The target is a helix-turn-helix transcriptional regulator from Erysipelotrichaceae, possibly one domain of it.

Target sequence: MKSPQNVVKGETMNPHEIGVTLRKLRGIRTIKTVAQALGVTESAVANWENGIRIPRDEMKKRIAEYYGVKAGEIFFEE

Starting nanobody, numbered sequentially along the chain: QVQLVETGGGLVQPGGSLRLSCTASGFTGRIRLATWYRQAPGKQRELVAVILGRLGSTNYTDSVRGRFTISRDNTKNMVYLQMNSLKPEDTAVYYCNVGSTDSWGQGTQVTVSS

Folding the sequences together gives this model.
């Protein structure tokens, strides 16, 4: 596993940084609201935000569209 | 050890404008993720605006969309919030945050009142 300092451009950002970004994007919306909008469980949203799991590639696109930002800016270095 | 200082708040009449500034002292590298939050008395701190990524994609809470603009200047480690068409409902203490920082500044008070 590569250290954070050796991450190559385009590689997946670490799960904790993804989680922080998703939590900040969610803001005051509830986990329930986001889960319903994305068609996933509340546990899935919570696990992403806590850095336990990274969303699958198809879901990355849907999350980015939901939050109105580009997927690469949430999920990938650079 | 990032220190966040918000400035630019004040008293303004409805329809007025303010520009908030955020200095992220001690932050190294590019500000990739920056946010503005606000907290009115008796309410939860709410996300207002976000700027994210190399290209600087932005998003806003619905109540400020079209009126507020977040921007950043990585050469100065600064984040800004331009607030136009201010309404009494925008009255709050405004806070910035950068990256994954857990610390907060004191915020800057914005009061919109006739």
């Amino acid at each position: 596993m590569k250290s954070p300092q050796n991450v190559v451009k385009g590689e997946t950002m670490n799960p904790h940084e993804i989680g922080v970004t998703l939590r900040k994007l969610r803001g005051i919306r509830t986990i329930k609201t986001v889960a319903q909008a994305l068609g996933v469980t509340e546990s899935a949203v919570a696990n992403w935000e806590n850095g336990i799991r990274i969303p699958r590639d198809e879901m990355k696109k849907r999350i980015a569209e939901y939050y109105g930002v580009k997927a690469g800016e949430i999920f990938f270095e650079e | 050890q990032v220190q966040l200082v918000e400035t630019g708040g004040g008293l303004v009449q409805p329809g007025g404008s303010l520009r908030l500034s955020c200095t992220a002292s001690g932050f190294t590298g590019r500000i990739r993720l920056a946010t503005w939050y606000r907290q009115a008395p008796g309410k939860q701190r709410e996300l207002v605006a976000v700027i994210l990524g190399r290209l600087g994609s932005t998003n806003y809470t619905d109540s400020v969309r079209g009126r507020f603009t977040i921007s950043r200047d990585n050469t100065k480690n600064m984040v800004y919030l331009q607030m136009n068409s201010l309404k009494p409902e925008d009255t709050a203490v405004y806070y910035c945050n950068v990256g994954s920082t857990d610390s907060w500044g004191q915020g800057t008070q914005v009061t919109v009142s006739s």

However plausible, the structures and binding effects described here are computed predictions, not measurements.

From what the model says, R32S+G99L+S100G likely diminishes binding greatly. In the parent, the starting nanobody, CDR1's R32 lies against target M13 and hydrogen-bonds to the E73 backbone. In CDR3, G99 bonds through its backbone to target K24, and S100 touches target V20. The variant cannot be placed reliably, and no edit can be singled out.

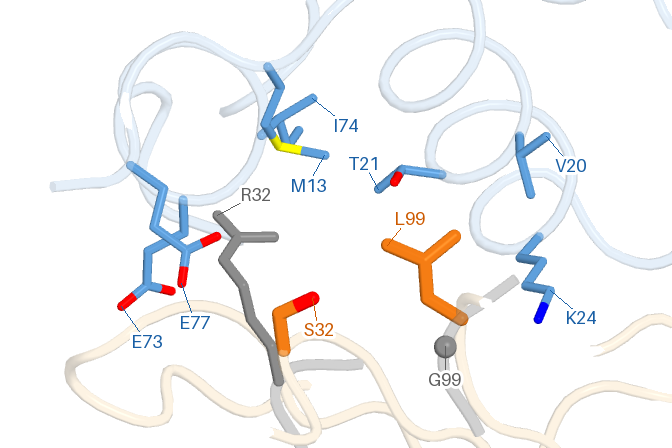
R32S and G99L near target M13, V20, K24 and E73, with old side chains gray, new ones orange and target residues blue. Dashes in these pictures mark polar contacts in a single prediction; the text counts only contacts that most of the models share.

Per the model, V50I+L52I probably leaves affinity about the same, so the parent stays. In CDR2, I50 adds target K24 to valine's contact with L25. I52 keeps target T21, V69 and E73 but trades I74 for L25. These may simply be equivalent ways of covering a largely nonpolar patch.

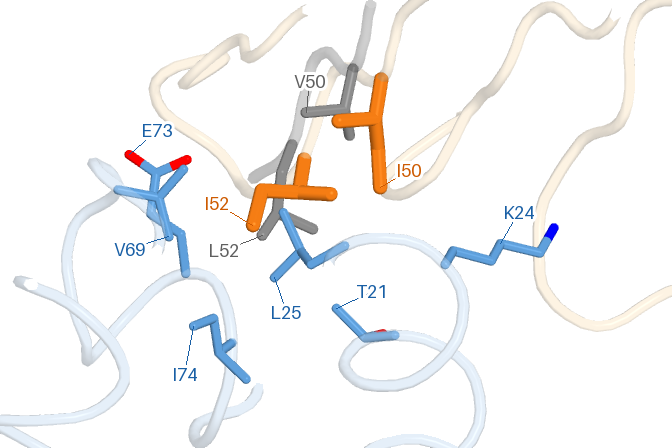
L52I and V50I near target T21, K24, L25, V69 and I74.

The L55R+G56P+S100Y variant is predicted to bind far more tightly and becomes the parent. In CDR2, R55 replaces a backbone hydrogen bond to target E73 with a salt bridge, despite lying against the like-charged K70. P56, like the glycine, only grazes E73. Y100 keeps target V20 and adds E17 and a backbone bond to H16, plausibly covering more of that helix. Binder R32 also gains bonds to target G72 and E78. The credit belongs to the set.

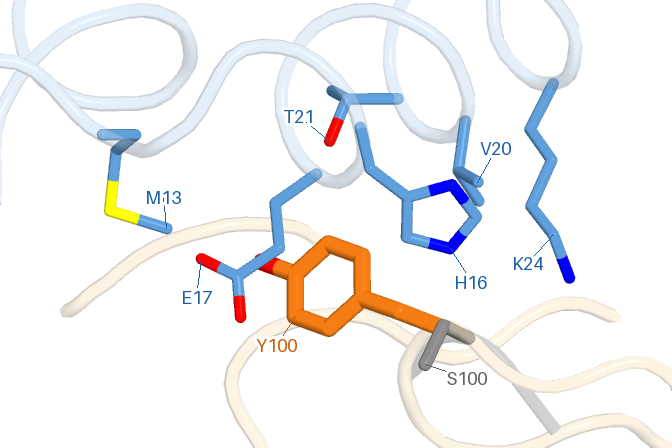
S100Y near target H16, E17 and V20.

The model suggests that L52A sharply diminishes binding. Leucine rests against target T21 and E73, and with alanine no dependable binding arrangement emerges. A methyl group is presumably too small to fill this space.

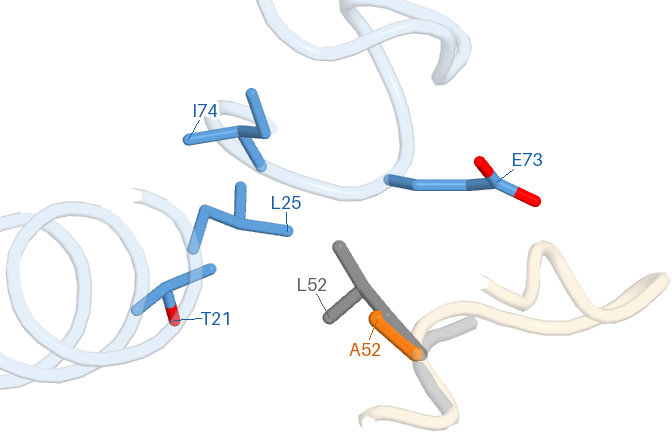
L52A laid onto the parent's pose, near target T21, L25, E73 and I74.

Per the model, L33V+Y100V probably lowers affinity a great deal. V33, in CDR1, still touches target K24, but V100 keeps only V20, giving up H16 and E17. Binder R32 gains a bond to target T21 while losing those to G72, F76 and E78. Losing the ring is a plausible cause, though it is not isolated.

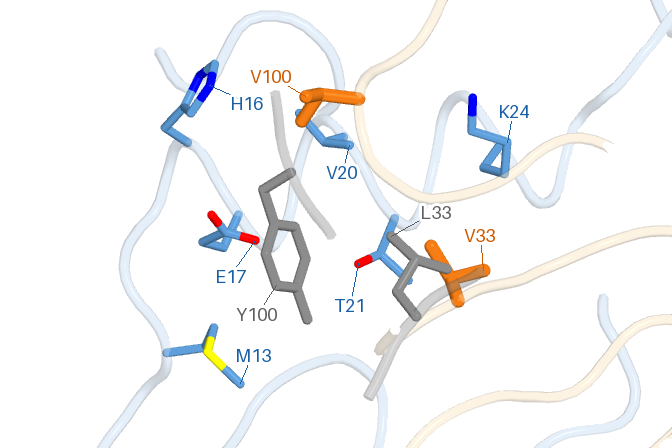
Y100V and L33V near target H16, E17, V20 and K24.

The L52I+S57T+Y100F variant is expected to bind less tightly than the parent. I52 trades target T21 for V69, while T57, in CDR2, preserves serine's V69 contact and hydrogen bonds to E73. F100 still covers target E17 and V20 but lacks the backbone bond to H16, and binder R32 loses its bonds to G72 and E78. Conservative edits can apparently disturb contacts well beyond their own positions.

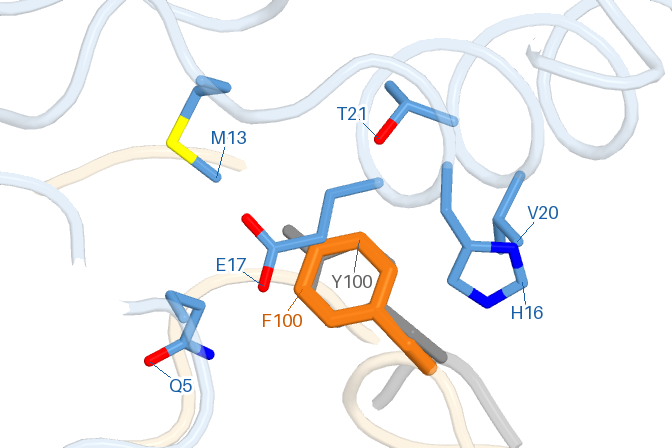
Y100F near target H16, E17 and V20.

From what the model says, L33V+R55E+S57R likely weakens binding greatly. V33 is left only brushing target T21 and K24. E55 forms a salt bridge with target K70 but now sits near the like-charged E73, while R57 gives up serine's bonds to E73 and brings positive charge beside K70. With opposite charges so close together on the target, pairing with one seems to risk repelling the other.

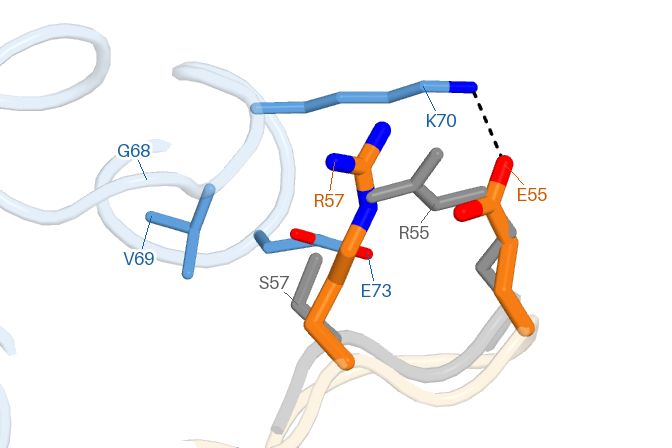
S57R and R55E near target V69, K70 and E73.

Per the model, R32F+G53N+N97G probably cuts affinity severely. Phenylalanine cannot donate R32's hydrogen bonds to the target backbone at G72, E73 and F76, or pair with E78. Glycine removes CDR3 N97's bond to target K24, and N53 adds bulk where CDR2 skims E73 and E78. The resulting complex is too uncertain to separate these effects.

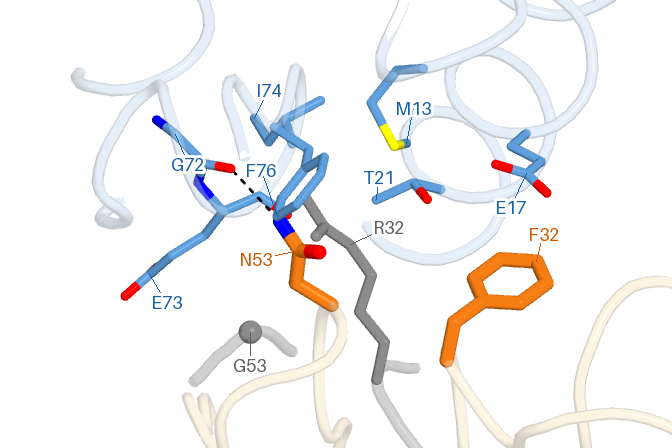
R32F and G53N near target M13, G72, E73 and F76.

The T35M variant is predicted to bind less tightly. Threonine, in CDR1, both touches and hydrogen-bonds to target K24. Methionine keeps the contact and reaches L25 but loses the bond, and binder L33 also parts from K24. Despite new contacts elsewhere, the result suggests that a small polar partner suits this lysine better.

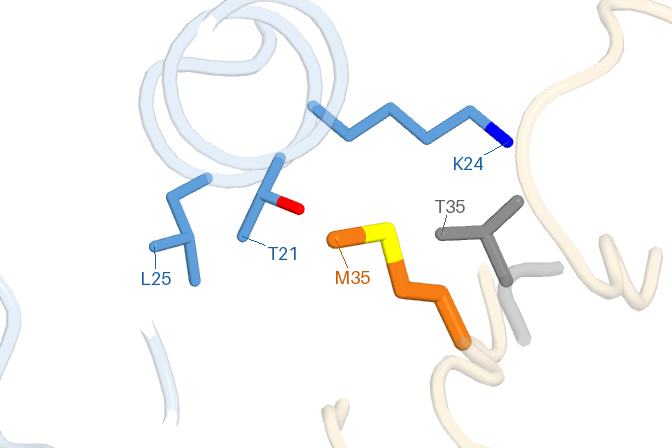
T35M near target T21, K24 and L25.

In the model, L33Y+G53Y likely diminishes binding greatly. L33 sits against target K24 and G53 passes near E73 and E78, but with both tyrosines the model finds no trustworthy fit. Crowding by either ring is possible, though there are no contacts to confirm it.

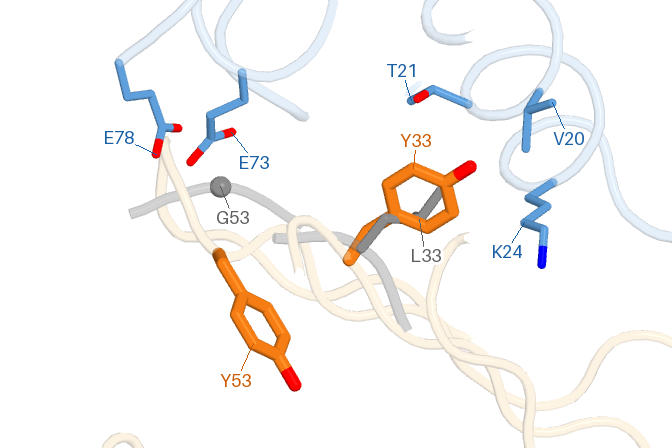
L33Y and G53Y laid onto the parent's pose, near target K24, E73 and E78.

Per the model, S57Y probably boosts affinity, and the variant becomes the parent. Tyrosine gives up serine's hydrogen bonds to target E73, keeps V69 and extends to L25, which binder L52 now touches too. Binder R54 swaps a backbone bond to target E78 for a salt bridge, and N59 loses its bond to Y67. Covering the nonpolar L25 and V69 patch appears to outweigh the lost hydrogen bonds.

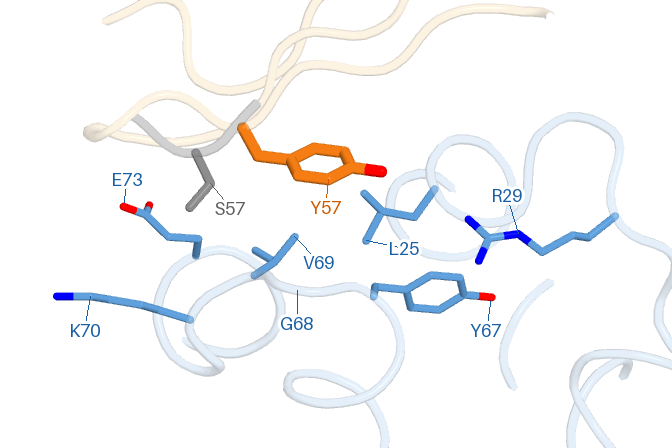
S57Y near target L25, V69 and E73.

The R32H variant is expected to bind less tightly than this parent. Histidine retains the bond to the target's E73 backbone and the contact with E78, but loses M13, G72 and F76. Its shorter side chain seems able to do only part of arginine's work.

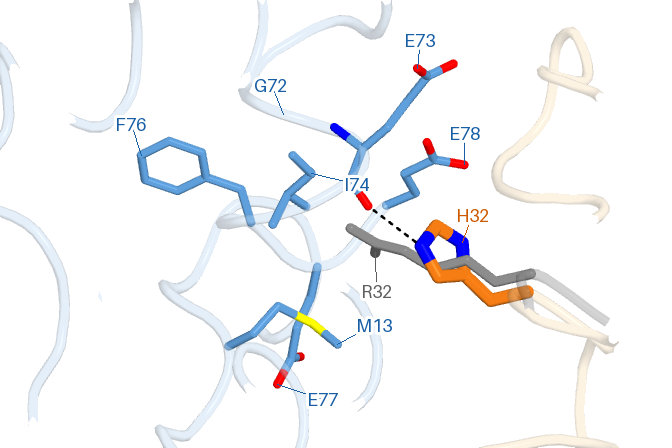
R32H near target M13, G72, E73, F76 and E78.

From what the model says, G99N likely reduces binding substantially. Both residues make only glancing contact with target V20 and K24, so the contacts do not explain the loss. CDR3 may need a backbone shape that glycine adopts most easily.

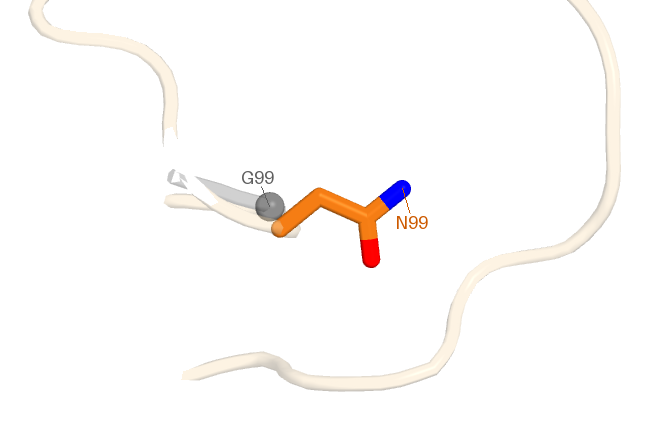
G99N, with no target residue close enough to be drawn.

Per the model, R32I probably lowers affinity steeply. Isoleucine has no lasting contact with the target, and a regained salt bridge between binder R55 and target E73 does not compensate. A nonpolar side chain offers nothing to the backbone carbonyls that arginine likely engages.

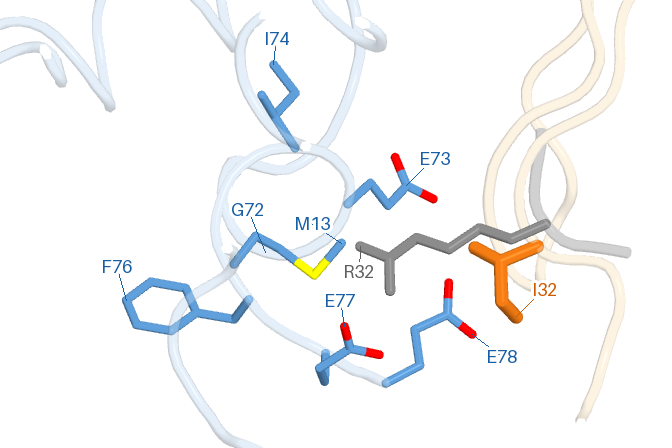
R32I near target M13, G72, E73 and F76.

The R30S+N97S+Y100F variant is predicted to bind far less tightly. S30, in CDR1, loses a marginal contact with target E78, while S97 keeps the bond to K24. F100 touches target M13 and E17 but loses V20 and the H16 bond, and new links from binder T101 and D102 to target K24 and R23 do not make up the deficit. Both Y100F variants lose that H16 bond and fare worse, but neither isolates the edit.

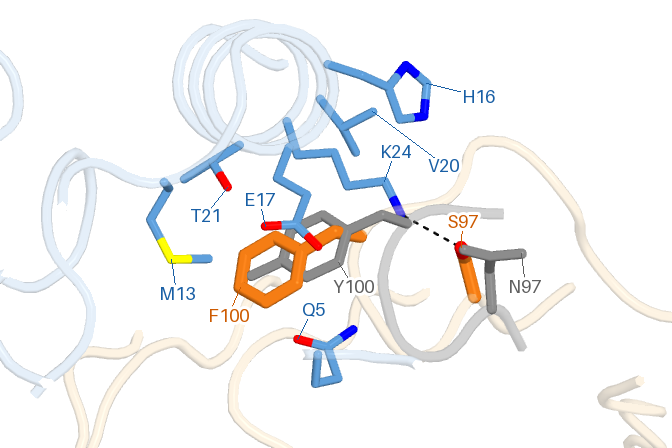
Y100F and N97S near target M13, H16, E17, V20 and K24.

The model indicates that T28R+V50I likely enhances binding, and both edits are kept. Position 28, in CDR1, makes no persistent target contact with either residue. V50 only skirts target K24, whereas I50 settles against K24 and L25. That fuller fit is the visible explanation, but V50I brought no gain alongside L52I, and an indirect effect of R28 remains possible.

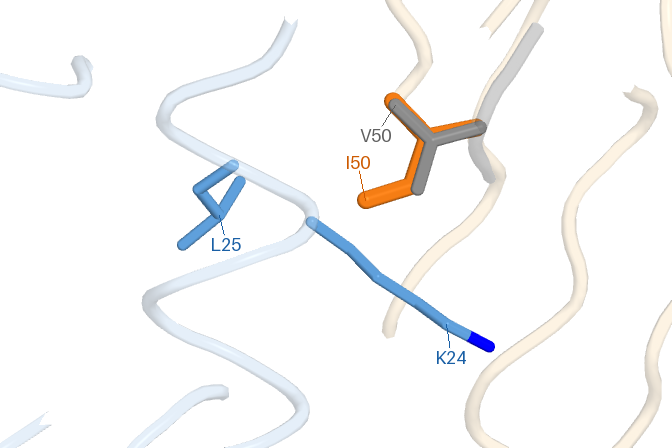
V50I near target K24 and L25.

Per the model, R32D probably lowers affinity drastically. Aspartate loses arginine's contacts with target M13 and the backbone at G72, E73 and F76, and puts negative charge near E78. Lost hydrogen-bond donors and repulsion likely act together.

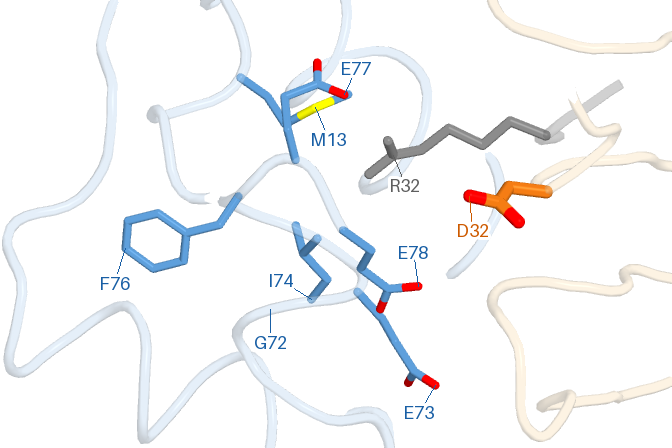
R32D near target G72, E73, F76 and E78.

The best design carries T28R+V50I+L55R+G56P+S57Y+S100Y and is predicted to bind far more tightly than the start, with a confidently modelled interface.

Final sequence: QVQLVETGGGLVQPGGSLRLSCTASGFRGRIRLATWYRQAPGKQRELVAIILGRRPYTNYTDSVRGRFTISRDNTKNMVYLQMNSLKPEDTAVYYCNVGYTDSWGQGTQVTVSS

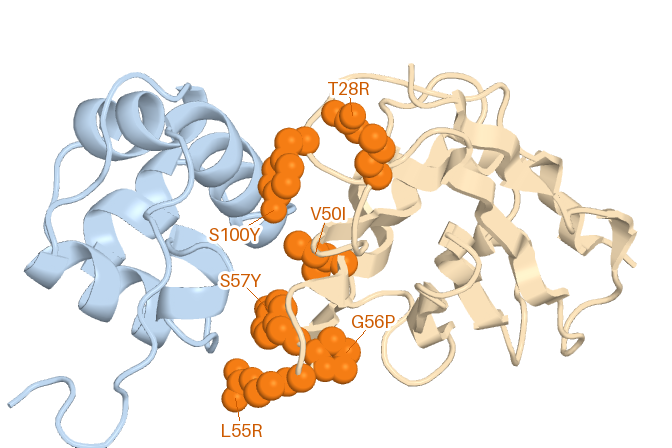
The final complex, with the target pale blue, the binder pale orange and side chains that differ from the start as orange spheres.

The predictions favor arginine at binder position 32, long enough to touch target M13 while donating hydrogen bonds to the backbone at G72, E73 and F76. Histidine, isoleucine and aspartate each fall short. They also favor substantial hydrophobic side chains over target T21, L25 and V69, supplied by I50, L52 and Y57, with the clearest evidence at 52 and 57.

Target K24 appears best served by binder L33 alongside the small polar T35 and N97. Tyrosine is the preferred residue at binder position 100, covering target M13, E17 and V20, though it was never changed alone. Binder R54 pairs with target E78, while R55 is carried forward despite its proximity to target K70, without evidence that it helps by itself.

The predictions argue against acidic or nonpolar residues at binder position 32, shrinking L52 to alanine, trading T35's hydrogen bond for bulk, and replacing G99. Larger residues at 53, changes at 33 and rearranged charges at 55 and 57 also look risky, but those edits were only tried in combination.